# Shaping a nanobody against a Serratia DUF2913 protein

A binder at this site on a DUF2913 family protein from Serratia faced a mixed chemical problem: a largely helical surface on which aromatic and aliphatic side chains lay among charged ones. Covering the oily groups can favor binding, but charged groups stripped of water need new partners. All complexes were modeled, so structures and outcomes alike are predictions, not measurements.

Target sequence: MRFPGKHHLSAQPSGVLRPGSTGHDGIAGTPYAENLFLIRWLAIAQKQKRFPRSVAIDIQWLLDRGRKHGPAGHLRQHLEYLWRSCSGNLAAQSDLFRLTYASETLKDQGWDNYVLDAKEWKSGIVPTPSQHNGFYVEKTALNAAFAQDGRHLHAVTFRVVGDADRFMHVMAEYGLCTRRQGSTSACHTIALEPA

Starting nanobody: QVQLQESGGGLVQAGGSLRLSCAAAGRTSSIYFMGWFRQAPGKEREFVGTMDWEEGTTYYADSVKGRFIISRDNAKNTVYLQMNSLKPEDTAVYYCAANTRPGASASFYNYWGQGTQVTVSS

Structure prediction before any mutation:
């Protein structure tokens, strides 16, 4: 199976599985335009036999779904799920890959995500309004916590504003281990720990 | 959890027809696909056909296209396999299978029935 950018998943969360925006094609960046792009991409790749026979029915199913339901068929989500499943079993997916998808799930649920530099982290300034769910991590700590192949090496502290139980629940859905370290009046401190 | 029970297997002459049934129980609202696999003696289990549970769209292996038809009743907890123009090569244990994940490939099916024997005599 050849999906775009699989070699970079350990280093580039969230952006690697998205086809580049083609918002310059006359239906700029709409869900409808994305659906048409994915249909065309899948159909061309299917005709060129780029997919293993073991997923041929899945590819045909996704094409049928996108053509019948348009954006309501959720082709991107299903294609990303198929890709995760075909890149190895879910237990063998890198920890960084699973963190990437947990983060995207939270963002789809309306959460703000911030990667802060060391100065921003030390200041304690969190730009999320108190009515919004958000999660924050320091850039250097995040990068150092994962090996080059995406294995989780060291605990990483997140600052979470809002529904910390929901944050921990979503992380657990992707097989990630979290522990609450404490709370301040401004946020919850939650460690993401190696399994 | 999903529990699956097949029925309807038996002995039939070549050229004949047989209908298999699979009743599903439990958390059936989580099913993405329900379908059929078969395993002849000494062979690997092979895909026969499946149904997208929400939409009713069916997909078949090339070896059975045009001869086998997957359907369901209005209750939507039972899937059928109508097998027509049966050949001795169709002799196998037929398994009903379901998955609760968005994929139709064999590795996604996580619930299986016990199987029902179909024997096609020449």
């Amino acid at each position: 199976m050849r999906f775009p950018g699989k070699h970079h998943l350990s280093a580039q969360p969230s952006g690697v599985l998205r086809p580049g925006s083609t918002g310059h094609d006359g239906i700029a960046g709409t869900p409808y335009a994305e659906n048409l792009f994915l249909i065309r991409w899948l159909a061309i790749a299917q005709k060129q036999k780029r997919f293993p026979r073991s997923v041929a029915i899945d590819i045909q199913w996704l094409l049928d779904r996108g053509r019948k339901h348009g954006p309501a068929g959720h082709l991107r989500q299903h294609l990303e799920y198929l890709w995760r499943s075909c890149s190895g079993n879910l237990a063998a997916q890198s920890d960084l890959f699973r963190l990437t998808y947990a983060s995207e799930t939270l963002k789809d649920q309306g959460w703000d995500n911030y990667v802060l530099d060391a100065k921003e982290w030390k200041s304690g300034i969190v730009p999320t309004p108190s009515q919004h769910n958000g999660f924050y991590v320091e850039k250097t700590a995040l990068n150092a916590a994962f090996a080059q192949d995406g294995r989780h090496l060291h605990a990483v502290t997140f600052r979470v504003v809002g529904d910390a139980d929901r944050f921990m629940h979503v992380m657990a859905e992707y097989g990630l281990c979290t522990r609450r370290q404490g709370s301040t009046s401004a946020c919850h401190t939650i460690a993401l720990e190696p399994a | 959890q999903v529990q699956l029970q097949e029925s309807g297997g038996g002995l039939v002459q070549a050229g004949g027809s047989l209908r298999l049934s699979c009743a599903a129980a439990g958390r059936t609202s989580s099913i993405y696909f329900m379908g059929w696999f078969r395993q002849a003696p000494g062979k690997e289990r092979e895909f026969v056909g499946t149904m997208d549970w929400e939409e009713g769209t069916t997909y078949y292996a090339d070896s059975v296209k045009g001869r086998f038809i997957i359907s369901r009743d209005n209750a939507k907890n039972t899937v059928y396999l109508q097998m027509n123009s049966l050949k001795p090569e169709d002799t196998a244990v037929y398994y009903c299978a379901a998955n609760t994940r968005p994929g139709a490939s064999a590795s996604f099916y996580n619930y299986w029935g016990q199987g029902t024997q179909v024997t096609v005599s020449s």

Residues are numbered sequentially along each chain, not by an antibody scheme. Every change was made in the nanobody, and each candidate was built from and compared with the template, the best design up to that point.

## 1. G103T

G103, in CDR3, only grazed the target's D58 and W61. With threonine there, predicted affinity was essentially unchanged, and the template stayed. T103 hydrogen-bonded to target D58 and packed against Y81, but the pose shifted. Binder Y32 reached target W61, while binder S105 and F108 lost contacts with target S54 and L82, respectively. Gains and losses may have cancelled.

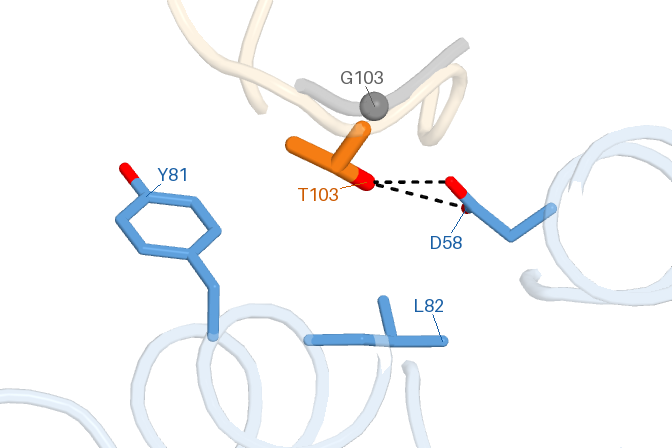
G103T beside target D58, Y81 and L82, with the old side chain gray, the new one orange and target residues blue. In every panel, a dashed line is a polar contact in that particular model; the discussion ignores those that don't recur across predictions.

## 2. N99T

N99, in CDR3, had no lasting contact with the target. The threonine candidate was a better predicted binder and became the template. T99 made no steady contact either, so the interface did not explain the gain; an effect on loop shape is one possibility.

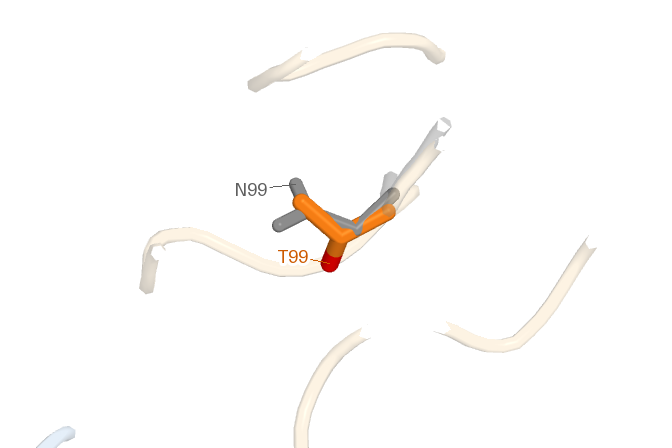
N99T, with no target residue near enough to draw.

## 3. F108L

The ring of F108, in CDR3, rested against target Y81, L82 and S85. Predicted affinity decreased with leucine, and the change was dropped. L108 only brushed Y81, and the pose shifted, bringing binder Y32 onto target W61. Leucine is hydrophobic too, but probably lacked the ring's reach and flat face.

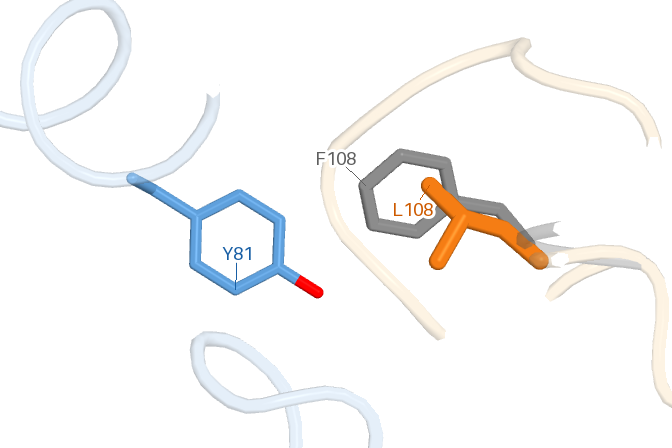
F108L near target Y81, with the old binder laid onto the new pose.

## 4. F108I

Isoleucine replaced the same phenylalanine, which lay on target Y81, L82 and S85. This candidate was a poorer predicted binder and was set aside. No reliable pose emerged, so its contacts could not be read, but the result again suggested that a branched aliphatic group could not stand in for the ring.

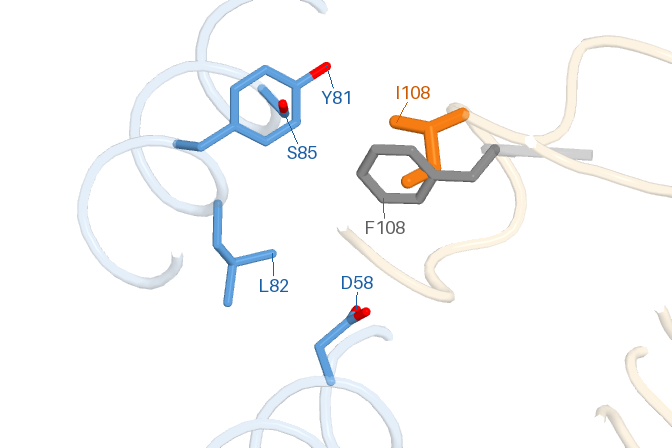
F108I with target D58, Y81, L82 and S85.

## 5. F33R/R101W

F33, in CDR1, packed against target W61, and R101, in CDR3, against target Y81. Changing both lowered predicted affinity, and neither change was kept. The nanobody adopted a different pose, with R33 scarcely reaching W61 and W101 lying on target L99, S103, F135 and L142. That new hydrophobic contact apparently did not make up for the original arrangement, though neither change could be blamed alone.

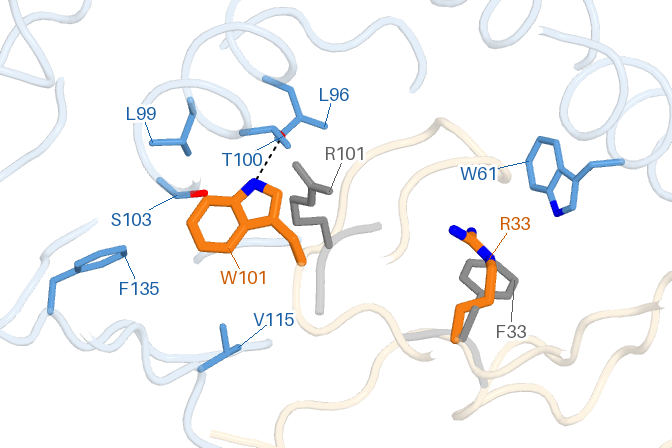
F33R/R101W with target residues including W61, L99, S103 and F135, the old binder laid onto the new pose.

## 6. Y59W/A104M

Y59, in CDR2, lay across target I57, Q60, W61 and D64 and hydrogen-bonded to D64. A104, in CDR3, touched target I57 and bonded to D58 through its backbone. The double change gave a far poorer predicted binder, which was discarded. Its pose was uncertain. Either larger side chain might have crowded the surface around I57, and tryptophan also lacked tyrosine's hydroxyl.

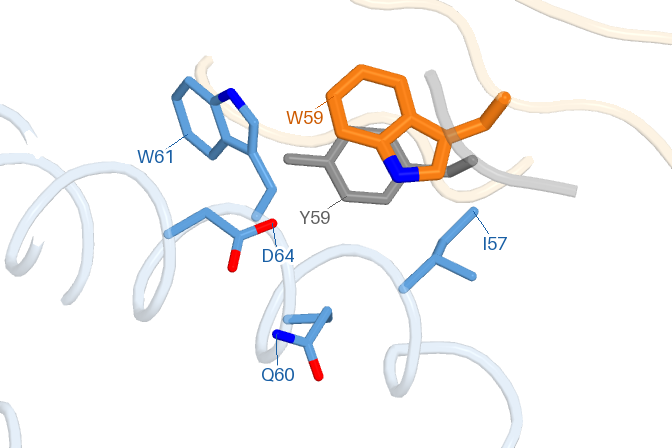
Y59W with target I57, Q60, W61 and D64.

## 7. S105L

S105, in CDR3, hydrogen-bonded to the backbone of target S54 and, through both side chain and backbone, to target D58. Leucine increased predicted affinity and was carried forward. L105 kept the backbone bond to D58 and packed against target V55, D58, L82, S85 and C86. Binder E55 and F108 stopped packing on target H69 and L82, respectively. Covering this largely nonpolar patch was probably worth more than serine's hydroxyl bonds.

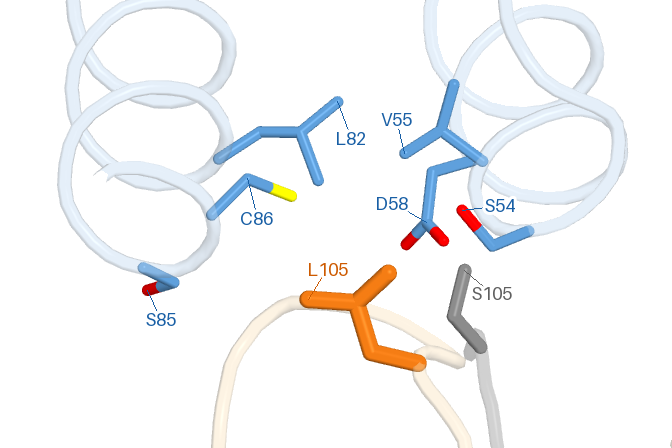
S105L among target S54, V55, D58, L82, S85 and C86.

## 8. F33R/G103A

F33 sat against target W61, while G103 lightly touched target D58 and W61. Predicted affinity decreased sharply for this pair, and the template was retained. The model gave no dependable pose. Since position 103 had tolerated threonine earlier, the arginine was the likelier cause, though this candidate did not isolate it.

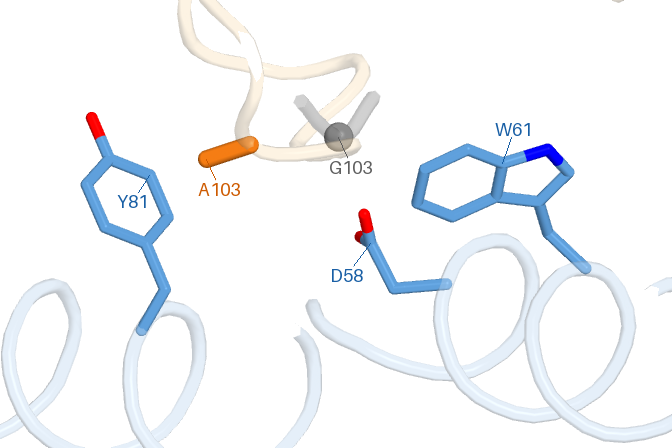
G103A with target D58, W61 and Y81, the variant laid onto the earlier design's pose.

## 9. F108A

In this template, F108 packed against target Y81 and S85. Alanine made a much poorer predicted binder and was rejected. A108 had no steady target contact, presumably because a methyl group could not span the gap left by the ring.

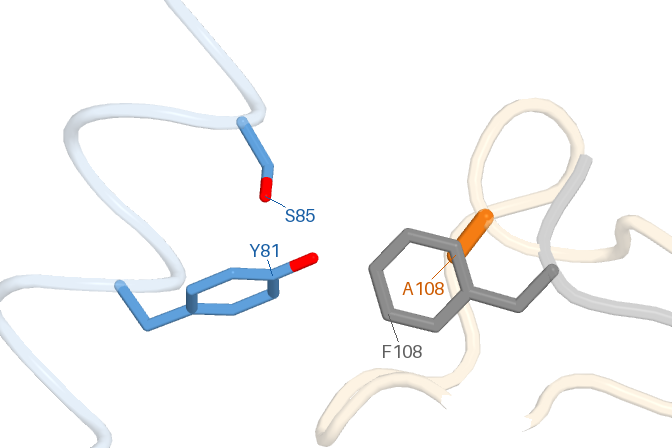
F108A with target Y81 and S85.

## 10. D52E

D52, in CDR2, hydrogen-bonded to target W61. Lengthening it to glutamate left predicted affinity about level, so aspartate remained. E52 packed against W61 instead of bonding to it, apparently an even trade.

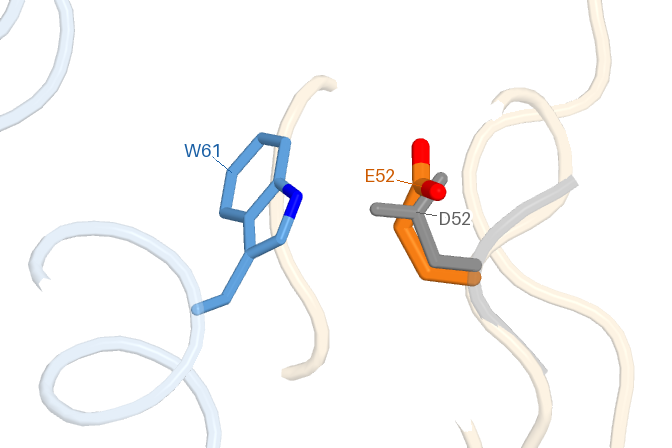
D52E beside target W61.

## 11. F33K

Here F33, the ring against target W61, was changed on its own. With lysine, predicted affinity decreased steeply, and the change was not kept. No pose could be trusted. Together with the arginine candidates, this suggested that a flexible, positively charged side chain was a poor substitute for ring-on-ring packing.

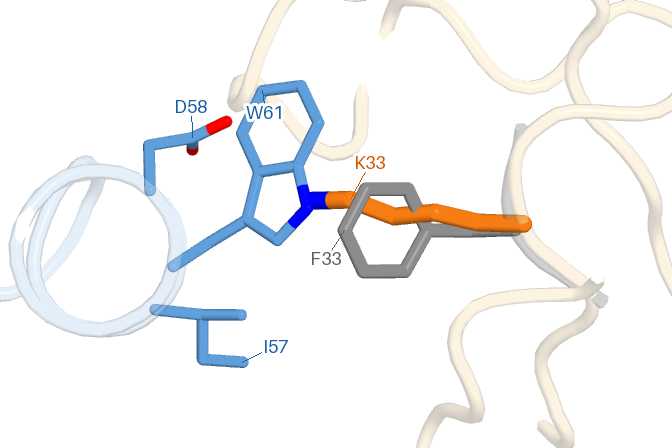
F33K with target I57, D58 and W61, the variant laid onto the earlier design's pose.

## 12. D52I

Isoleucine took the place of D52, the hydrogen-bond partner of target W61. The result was a poorer predicted binder, and the template stood. I52 packed on W61 and binder T50 reached target I57, but binder E55 lost its packing on target K68. Glutamate had given up the same hydrogen bond without penalty, so the lost charge or isoleucine's branched shape seemed the likelier cause.

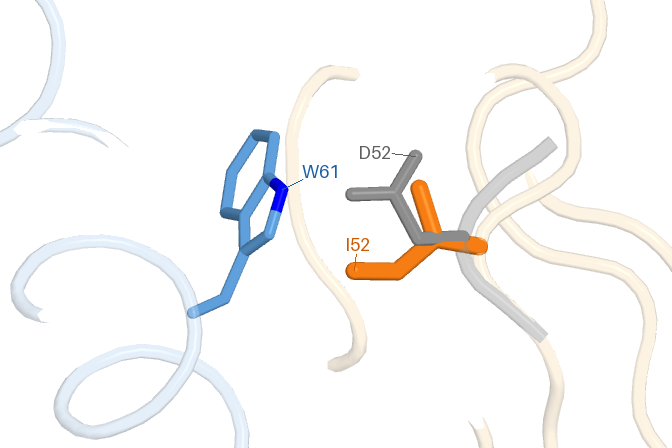
D52I beside target W61.

## 13. M34V

M34, in CDR1, made no persistent contact with the target. Predicted affinity increased with valine, and this candidate became the template. V34 also stayed off the target, leaving the gain unexplained by contacts. This position usually points into a nanobody's core, so it may have influenced how neighboring F33 was held.

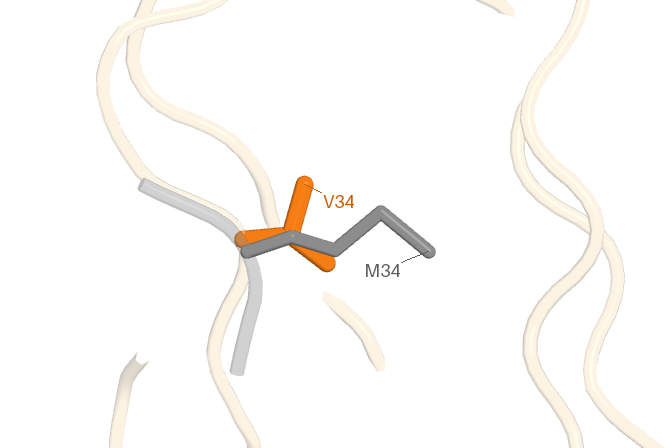
M34V, with no target residue close enough to show.

## 14. Y59L

Y59 packed on target I57, Q60 and W61 and hydrogen-bonded to D64. The leucine candidate was a far poorer predicted binder and went no further. It had no well-defined pose. Leucine offered neither a ring nor a hydroxyl, and tyrosine's combination of the two probably suited this partly oily, partly acidic stretch.

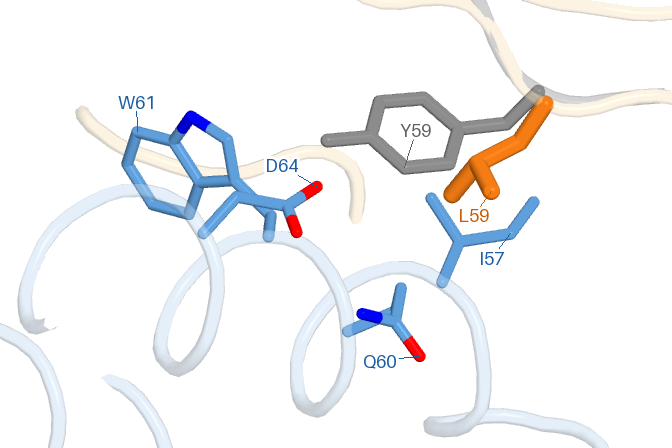
Y59L with target I57, Q60, W61 and D64, the variant laid onto the earlier design's pose.

## 15. F108A

Alanine was tried again, now in the template carrying V34, where F108 still lay on target Y81 and S85. Predicted affinity again decreased greatly, and phenylalanine stayed. A108 held no stable contact, suggesting that the gain elsewhere had not relieved the need for this ring.

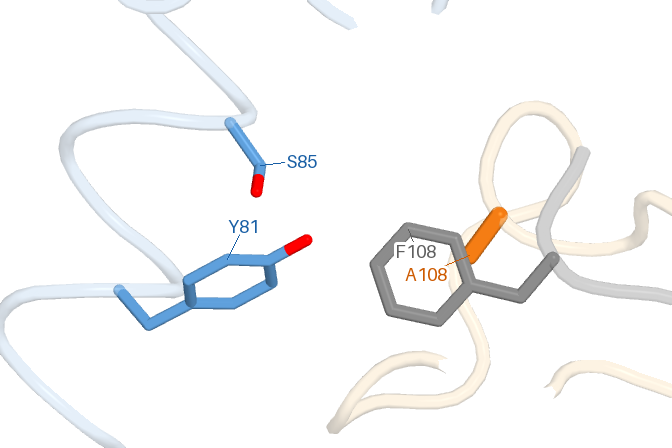
F108A near target Y81 and S85.

## 16. D52W/N110R

D52 hydrogen-bonded to and packed against target W61, whereas N110, in CDR3, had no regular target contact. The pair produced a better predicted binder, and both changes were kept. W52 spread across target W61, D64, R65 and H69, while R110 made no steady contact. A broad indole can cover ground that isoleucine cannot, which might have offset the lost charge. Still, neither change was tested alone, so the credit could not be assigned.

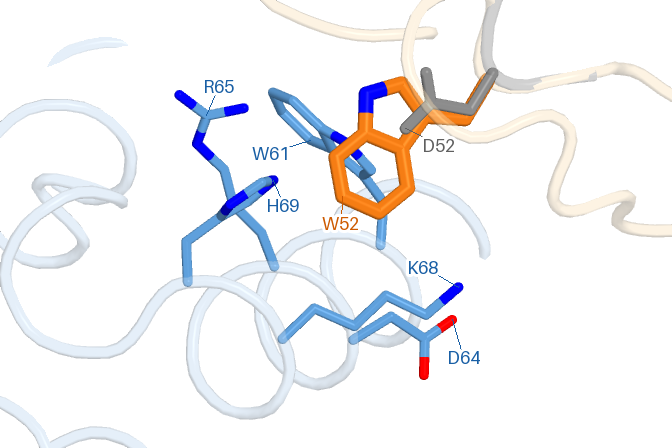
D52W with target W61, D64, R65, K68 and H69, the old binder laid onto the new pose.

## The final design

Candidate 16 was the best overall, carrying M34V/D52W/N99T/S105L/N110R. It was a far better predicted binder than the starting nanobody, and its interface was modeled with confidence.

Final sequence: QVQLQESGGGLVQAGGSLRLSCAAAGRTSSIYFVGWFRQAPGKEREFVGTMWWEEGTTYYADSVKGRFIISRDNAKNTVYLQMNSLKPEDTAVYYCAATTRPGALASFYRYWGQGTQVTVSS

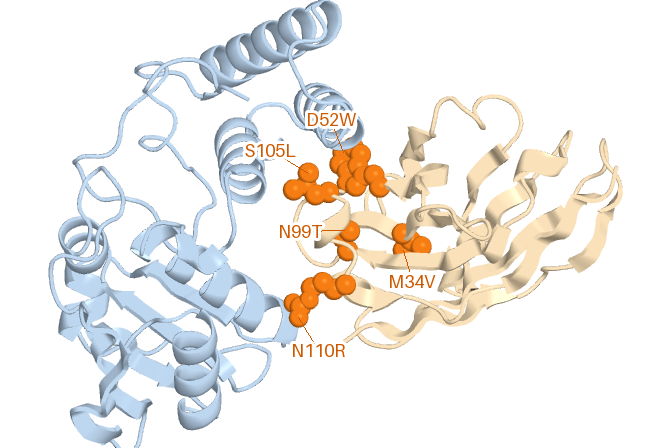
The final complex, with the target pale blue, the binder pale orange and side chains that differ from the start as orange spheres.

## What this target wants

The predictions favor aromatic side chains around target W61: phenylalanine at binder position 33, tyrosine at 59 with its hydroxyl bonded to target D64, and tryptophan at 52, although that was tested only alongside R110. In CDR3, they favor phenylalanine at 108 against target Y81 and S85, and leucine at 105 on the patch formed by target V55, L82 and C86.

Polar contacts completed the final model, though their individual worth was not isolated. The binder backbone at 104 and 105 bonded to target D58, binder E54 formed a salt bridge with target R65, and binder R101 hydrogen-bonded to target Y81, Y101 and T105. Binder V34 and T99 are also favored, despite making no steady contact.

The predictions argue against positive charge at binder position 33, aliphatic replacements at 108, leucine at 59, isoleucine at 52, and enlarging 59 and 104 together. Hydrophobicity alone was not enough: the modeled site appeared to reward side chains whose shape and reach matched the surface beneath them.